# Reading a minibinder's interface with a metallophosphoesterase

A phenylalanine sits amid a loop rich in aromatic residues on our target, a metallophosphoesterase from Sphingomonas sp. Leaf343. We approach it with a 65-residue minibinder. Every structure and every verdict on binding here comes from computation, not measurement.

Target: MAVLFTADTHFGDHRTINIQRRPFASVAEMDAVLVANWNAAVGPTDTIWHLGDVCRRLADLPALLAALHGTKHLLRGNNDPAEIGDVPGWASVRDYAEIEGEGRRLVLCHYPFRSWNGQHRGAINLHGHSHGRLKPMPRQYDVGVDAQGFLPVRLAKLL

Starting binder: SIELTPEEEKVFEKLKRVAKKNGGVDYIYFGGEEEQDEDTFSLEELQILLKLLRRPDIKELLKIQ

Predicted starting complex, target first:
Amino acid sequence: MAVLFTADTHFGDHRTINIQRRPFASVAEMDAVLVANWNAAVGPTDTIWHLGDVCRRLADLPALLAALHGTKHLLRGNNDPAEIGDVPGWASVRDYAEIEGEGRRLVLCHYPFRSWNGQHRGAINLHGHSHGRLKPMPRQYDVGVDAQGFLPVRLAKLL
Amino acid sequence: SIELTPEEEKVFEKLKRVAKKNGGVDYIYFGGEEEQDEDTFSLEELQILLKLLRRPDIKELLKIQ
């Protein structure tokens, strides 16, 4: 039973392919690759934290969540409608969270922080939003698919 | 025009001030329980801020994708 992180999947969002220069010929190809990568990395009993910007069409989300492995926690991003929390398949839906992983405090939000709880005591900020374009900073990691080769990641890989 | 509650207005005015000072909204300046100054957001303010940042009118004004 592992804990994994992802963000900015933007399932169904053809505009994101062009804006972020994702290497896919179509939204159908992108979605298929993202699902395959998720299910290859995330087992049925694993936990995954999605740090926001899930999909373009909320109506598609119930079937999508049913197809994706793992116990799923969401931190809402700026493109996630308020109603996303009503879709079955989430173990929790929040805007901010602090959890523990690998003996570390993890500060989770869709947005990167300039400063955060426990920063000077070794706490780690995990975020999305930046699509791999944010300048690196100690103990801060973009877990979005654009920054992580379109795969969910374990904390140990980032450290 | 942008419609805000009084609490939202306080948080939005701080966001605008910080964004102008720092040249954008690429980060959130979160103070948490340990760091408190006029340019950081408390946990309570953060919760309000994150809701504001999902509003289309706010995102357009601040040029957030």

All edits are to the binder, and each variant is built on the running best, initially the starting design.

## Q47K+R54Q

Problem: Does the Q47K+R54Q variant lose affinity for the target?

Solution: Yes, predicted affinity falls. In the binder's second helix, R54 lies against target R76, G77 and N78 and forms a salt bridge with D95. Q54 keeps only R76, and K47 loses a faint contact. Binder K51 takes over the bridge, apparently without making up the loss.

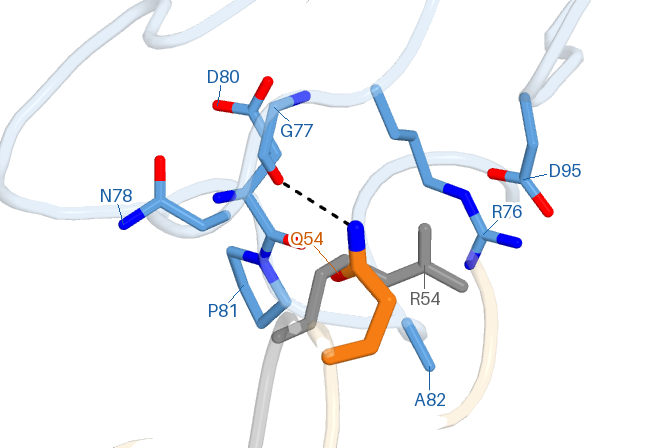
R54Q near target R76, N78 and D95, with the old side chain gray, the new orange and target residues blue. Throughout, dashed lines are the polar contacts of just the one model drawn; the text follows the consensus of the predictions, so the two can differ.

## L50E+K51H

Problem: Would you expect L50E+K51H to help this binder engage the target?

Solution: No, it should hinder engagement severely, and no reliable pose emerges. Binder L50 nestles against target D95, C109 and Y111, while K51 only grazes D95. Burying a carboxylate beside that aspartate is probably costly.

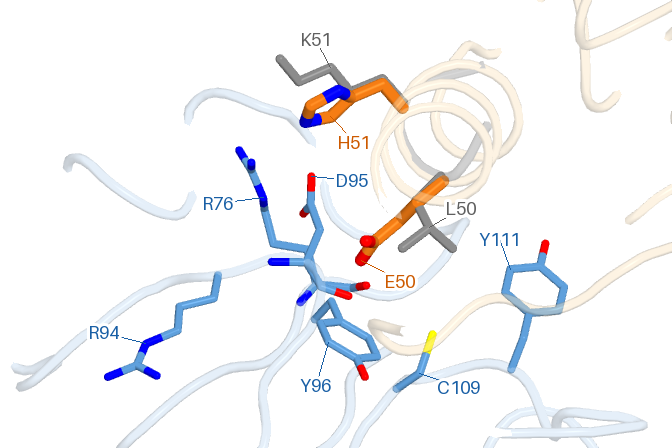
L50E+K51H laid onto the earlier pose, near target D95, C109 and Y111.

## Y27K+E34M

Problem: Is binding impaired by Y27K+E34M?

Solution: Yes, the prediction is impaired binding. In the binder's loop, K27 keeps the tyrosine's contacts with target P112, F113 and L134, and exchanges R114 for a hydrogen bond to Q140. Uncharged M34 forfeits the salt bridge to target R121. Either edit could be responsible.

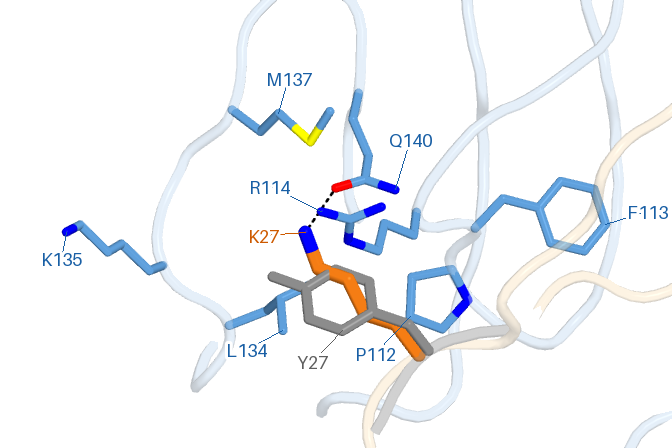
Y27K near target P112, R114 and Q140.

## L50F+L53V

Problem: Which better describes the L50F+L53V variant: a stronger binder than the running best, or a weaker one?

Solution: A weaker one, as modelled. Both helix positions keep their partners, including target Y111, but binder Y27, L46 and R54 each shed a contact, while I64 gains one. Resizing these side chains may shift how the helix sits.

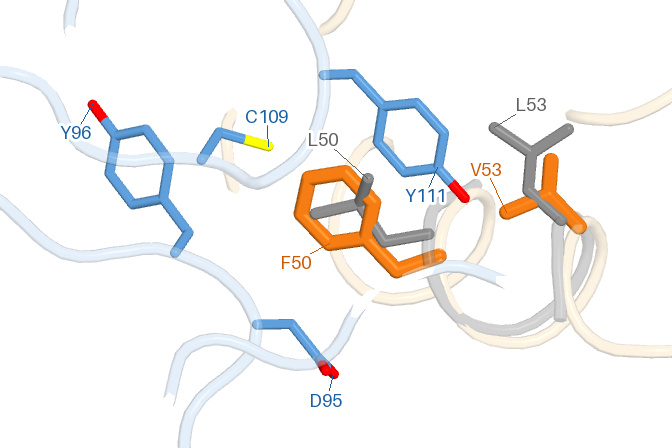
L50F+L53V near target C109 and Y111.

## F30N+L46N

Problem: Suppose F30N+L46N were introduced. What would happen to binding?

Solution: It would probably weaken drastically, and the modelled pose becomes uncertain. Binder loop residue F30 meets target Y96, F113, W116 and N117, and helix residue L46 also covers Y96 and F113. Two small amides seem poor cover for this aromatic patch.

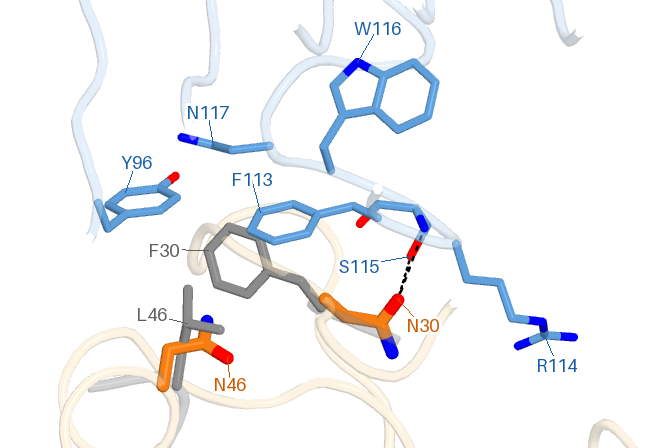
F30N+L46N near target Y96, F113 and W116.

## Y27E+L53N

Problem: Rank Y27E+L53N against the running best: which binds more strongly?

Solution: The running best, by a wide predicted margin; the variant finds no convincing pose. Binder Y27 rests on target P112, F113, R114 and L134, and L53 on Y111. Polar replacements plausibly spoil both largely hydrophobic contacts.

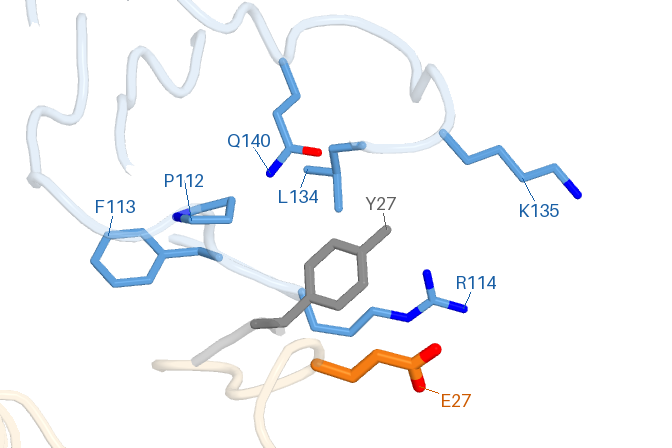
Y27E laid onto the earlier pose, near target P112, F113 and L134.

## F30S+L43V

Problem: Does F30S+L43V cost the binder affinity?

Solution: Yes, a great deal of predicted affinity. S30 merely brushes target S115, V43 in the second helix no longer reaches target Y96, and binder E33 loses its backbone hydrogen bond to target N117. Shorter side chains seem to leave the aromatic patch exposed.

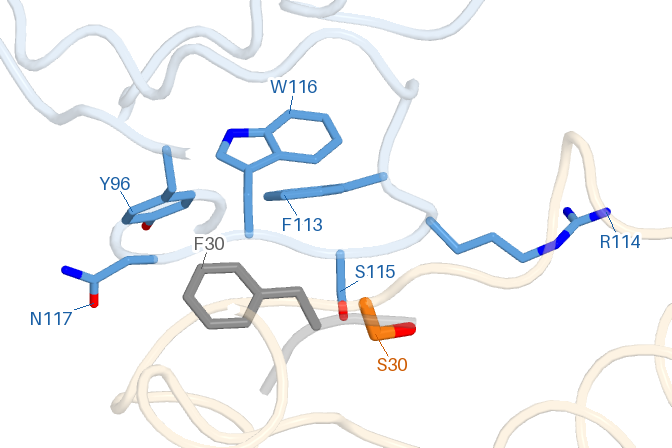
F30S near target Y96, F113 and S115.

## S1Q+F30N

Problem: Would you expect S1Q+F30N to help engagement?

Solution: No, it is expected to hinder it. Position 1 makes no lasting contact either way, which points to F30N. Asparagine still touches target F113 and hydrogen-bonds to Y96, but gives up packing against Y96, W116 and N117. The larger drop with F30N+L46N suggests that L46 matters too.

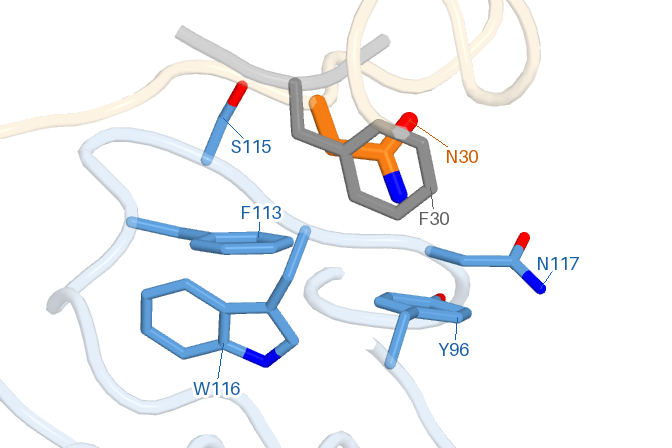
F30N near target Y96, F113 and W116.

## F30I+R54M

Problem: Is binding impaired by F30I+R54M?

Solution: Yes, badly in the prediction, which yields no trustworthy pose. Isoleucine is hydrophobic but lacks the flat ring of binder F30, and methionine cannot form a salt bridge with target D95. We cannot separate the two effects.

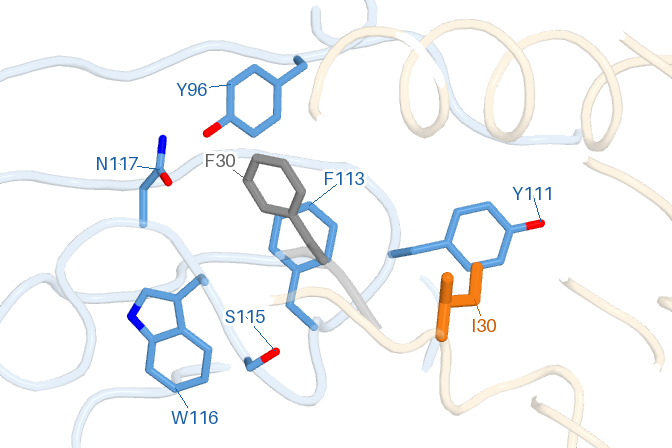
F30I laid onto the earlier pose, near target Y96, F113 and W116.

## G31K+Q65N

Problem: Is the G31K+Q65N variant a stronger binder than the running best, or a weaker one?

Solution: Neither; predicted binding is about equivalent, so the starting design stays. Loop position 31 only skims the target before and after. The binder's last residue hydrogen-bonds to target N78 through its backbone, which asparagine supplies just as well.

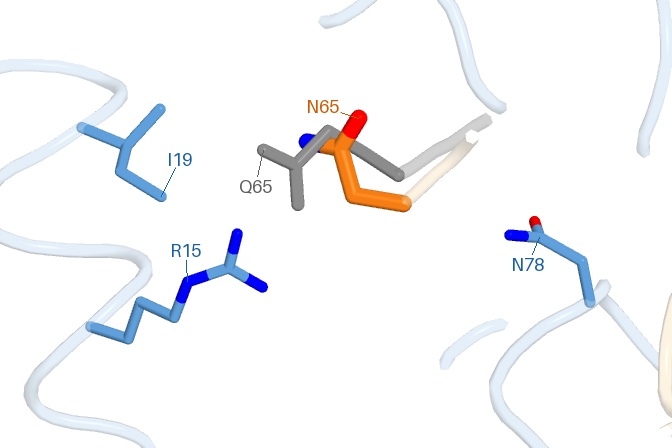
Q65N near target I19 and N78.

## Y27V+Q65R

Problem: Suppose Y27V+Q65R were introduced. What would happen to binding?

Solution: It is predicted to improve, making this the running best. V27 gives up target L134 but keeps P112, F113 and R114, and R65 retains the backbone bond to target N78. Binder D26 now touches and hydrogen-bonds to target H129. Perhaps compact valine lets the loop settle closer, though neither edit is tested alone.

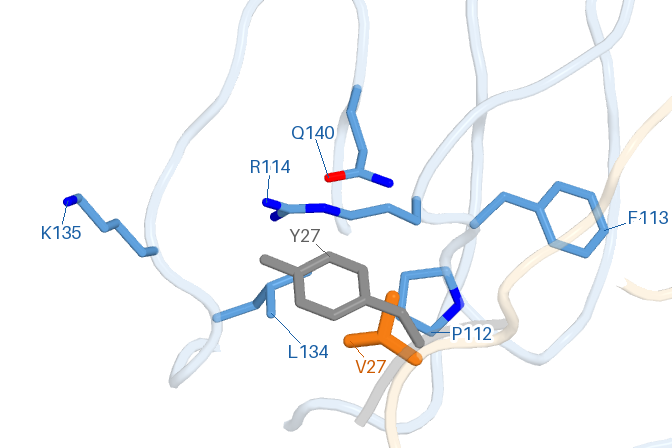
Y27V near target P112, F113 and R114.

## F30Q+G32E

Problem: Rank F30Q+G32E against the running best: which binds more strongly?

Solution: The running best, by prediction. Yet Q30 keeps the ring's partners and adds hydrogen bonds, including one to target Y96, while E32 in the loop gains a salt bridge to target R121. Binder D26 loses its packing on target H129, but the contacts hardly explain the result.

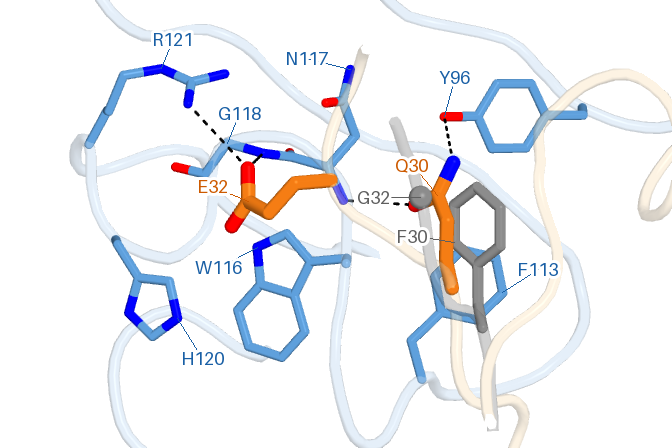
F30Q+G32E near target Y96, N117 and R121.

## E33L+L43A

Problem: Does the E33L+L43A variant lose affinity?

Solution: Yes, the computed loss is large. In the running best, binder loop residue E33 pairs with target R105 and R121 and contacts N117, while L43 leans on target Y96. Neither replacement holds a steady contact, so both charge pairing and hydrophobic cover disappear.

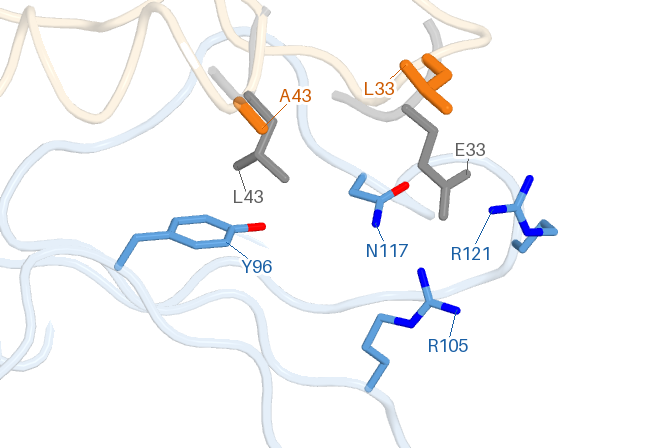
E33L+L43A near target Y96, R105 and R121.

## L46H+Q47M

Problem: Would you expect L46H+Q47M to help engagement?

Solution: No, it should hinder it greatly, leaving the modelled pose in doubt. Binder Q47 is marginal to the interface, so suspicion falls on L46H. Like asparagine earlier, histidine puts polar atoms where leucine covers target Y96 and F113.

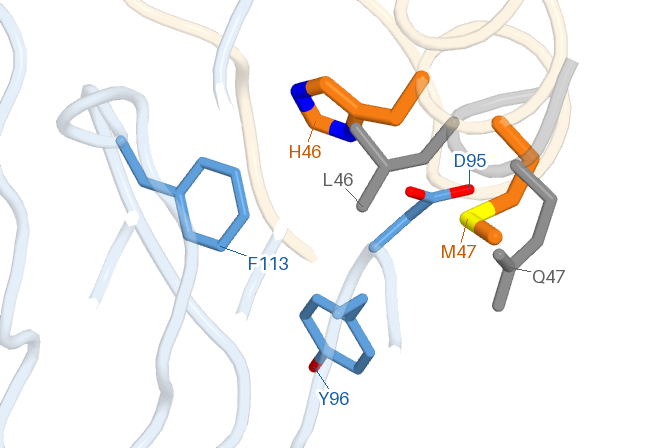
L46H+Q47M near target D95, Y96 and F113.

## D26Q+V27W

Problem: Is binding impaired by D26Q+V27W?

Solution: Yes, predicted binding suffers heavily. Q26 loses the hydrogen bond to target H129, and W27 keeps target R114 but leaves P112 and F113. Both side chains may be too large for this stretch of loop.

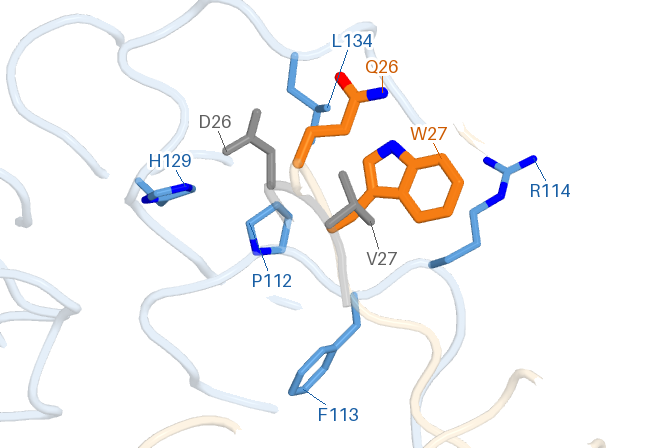
D26Q+V27W near target P112, R114 and H129.

## D26N+I64L

Problem: Which better describes D26N+I64L: stronger than the running best, or weaker?

Solution: Stronger, as modelled, and both edits carry forward. N26, similar in size to aspartate, preserves the contacts with target H129. In the binder's tail, I64 only grazes target N78, whereas L64 packs against both N78 and Y111; binder K59 also gains packing on N78. Leucine's shape may fit better, though D26N could contribute.

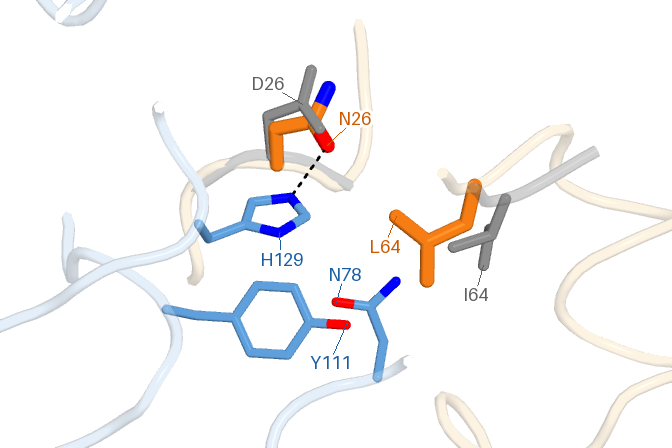
D26N+I64L near target N78, Y111 and H129.

## V27Y+L64I

Problem: Suppose V27Y+L64I were introduced. What would happen to binding?

Solution: It would probably weaken sharply, by the model. Both edits restore starting residues. Y27 regains target L134 but leaves F113, binder N26 loses target H129, and I64 no longer reaches target Y111. This fits the idea that a small residue at 27 helps its neighbor engage.

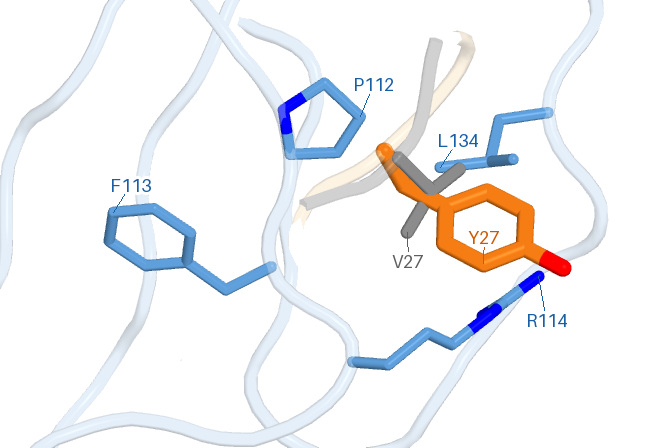
V27Y near target P112, F113 and L134.

## F30Q+G32E, with N26 and L64 present

Problem: Rank F30Q+G32E against the current running best: which binds more strongly?

Solution: The running best is predicted to be far stronger. Q30 again adds hydrogen bonds, and E32 reaches target G118, H120 and R121. However, binder E34 loses its own bridge to R121, and binder K59 and L64 lose packing on target N78. Local gains may come at the expense of the wider fit.

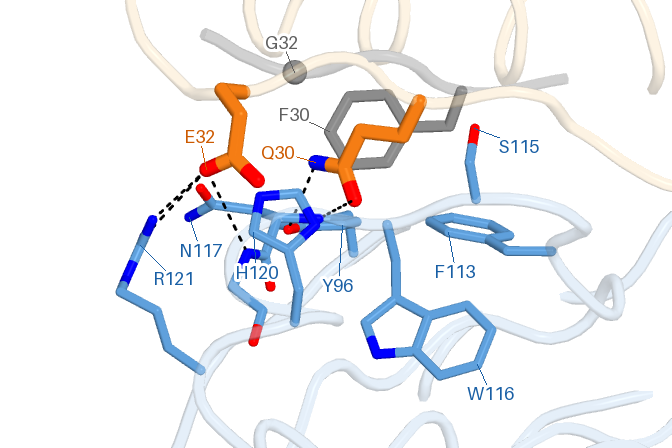
F30Q+G32E near target Y96, H120 and R121.

## What this target wants

The best design overall carries D26N+Y27V+I64L+Q65R. Its modelled interface is confident, and its predicted binding is far better than at the start.

Final binder: SIELTPEEEKVFEKLKRVAKKNGGVNVIYFGGEEEQDEDTFSLEELQILLKLLRRPDIKELLKLR

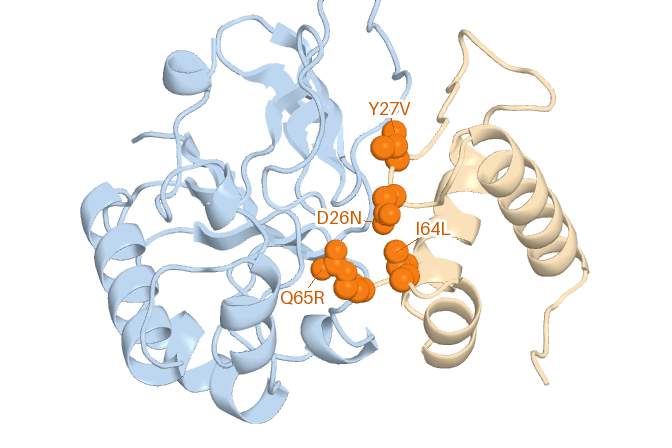
The final complex, target pale blue and binder pale orange, with side chains that differ from the start as orange spheres.

The predictions favor a hydrophobic center. Binder F30, L43 and L46 cover target Y96, with F30 and L46 also meeting F113, while binder L50, L53 and L64 gather around target Y111. Keep the aromatic ring at 30 and leucine at the others. Binder I28, never edited, fastens the loop through backbone hydrogen bonds to target P112 and R114.

Around that center, they favor compact valine at binder position 27, a short hydrogen-bonding residue at 26 facing target H129, glutamates at 33 and 34 near target R121, and arginine at 54 opposite target D95. Positions 31 and 65 seem more tolerant.

Since the edits come in pairs, these individual preferences remain inferences. The predictions argue against polar or shortened side chains in the center, bulk at 26 and 27, and trading F30 for extra hydrogen bonds.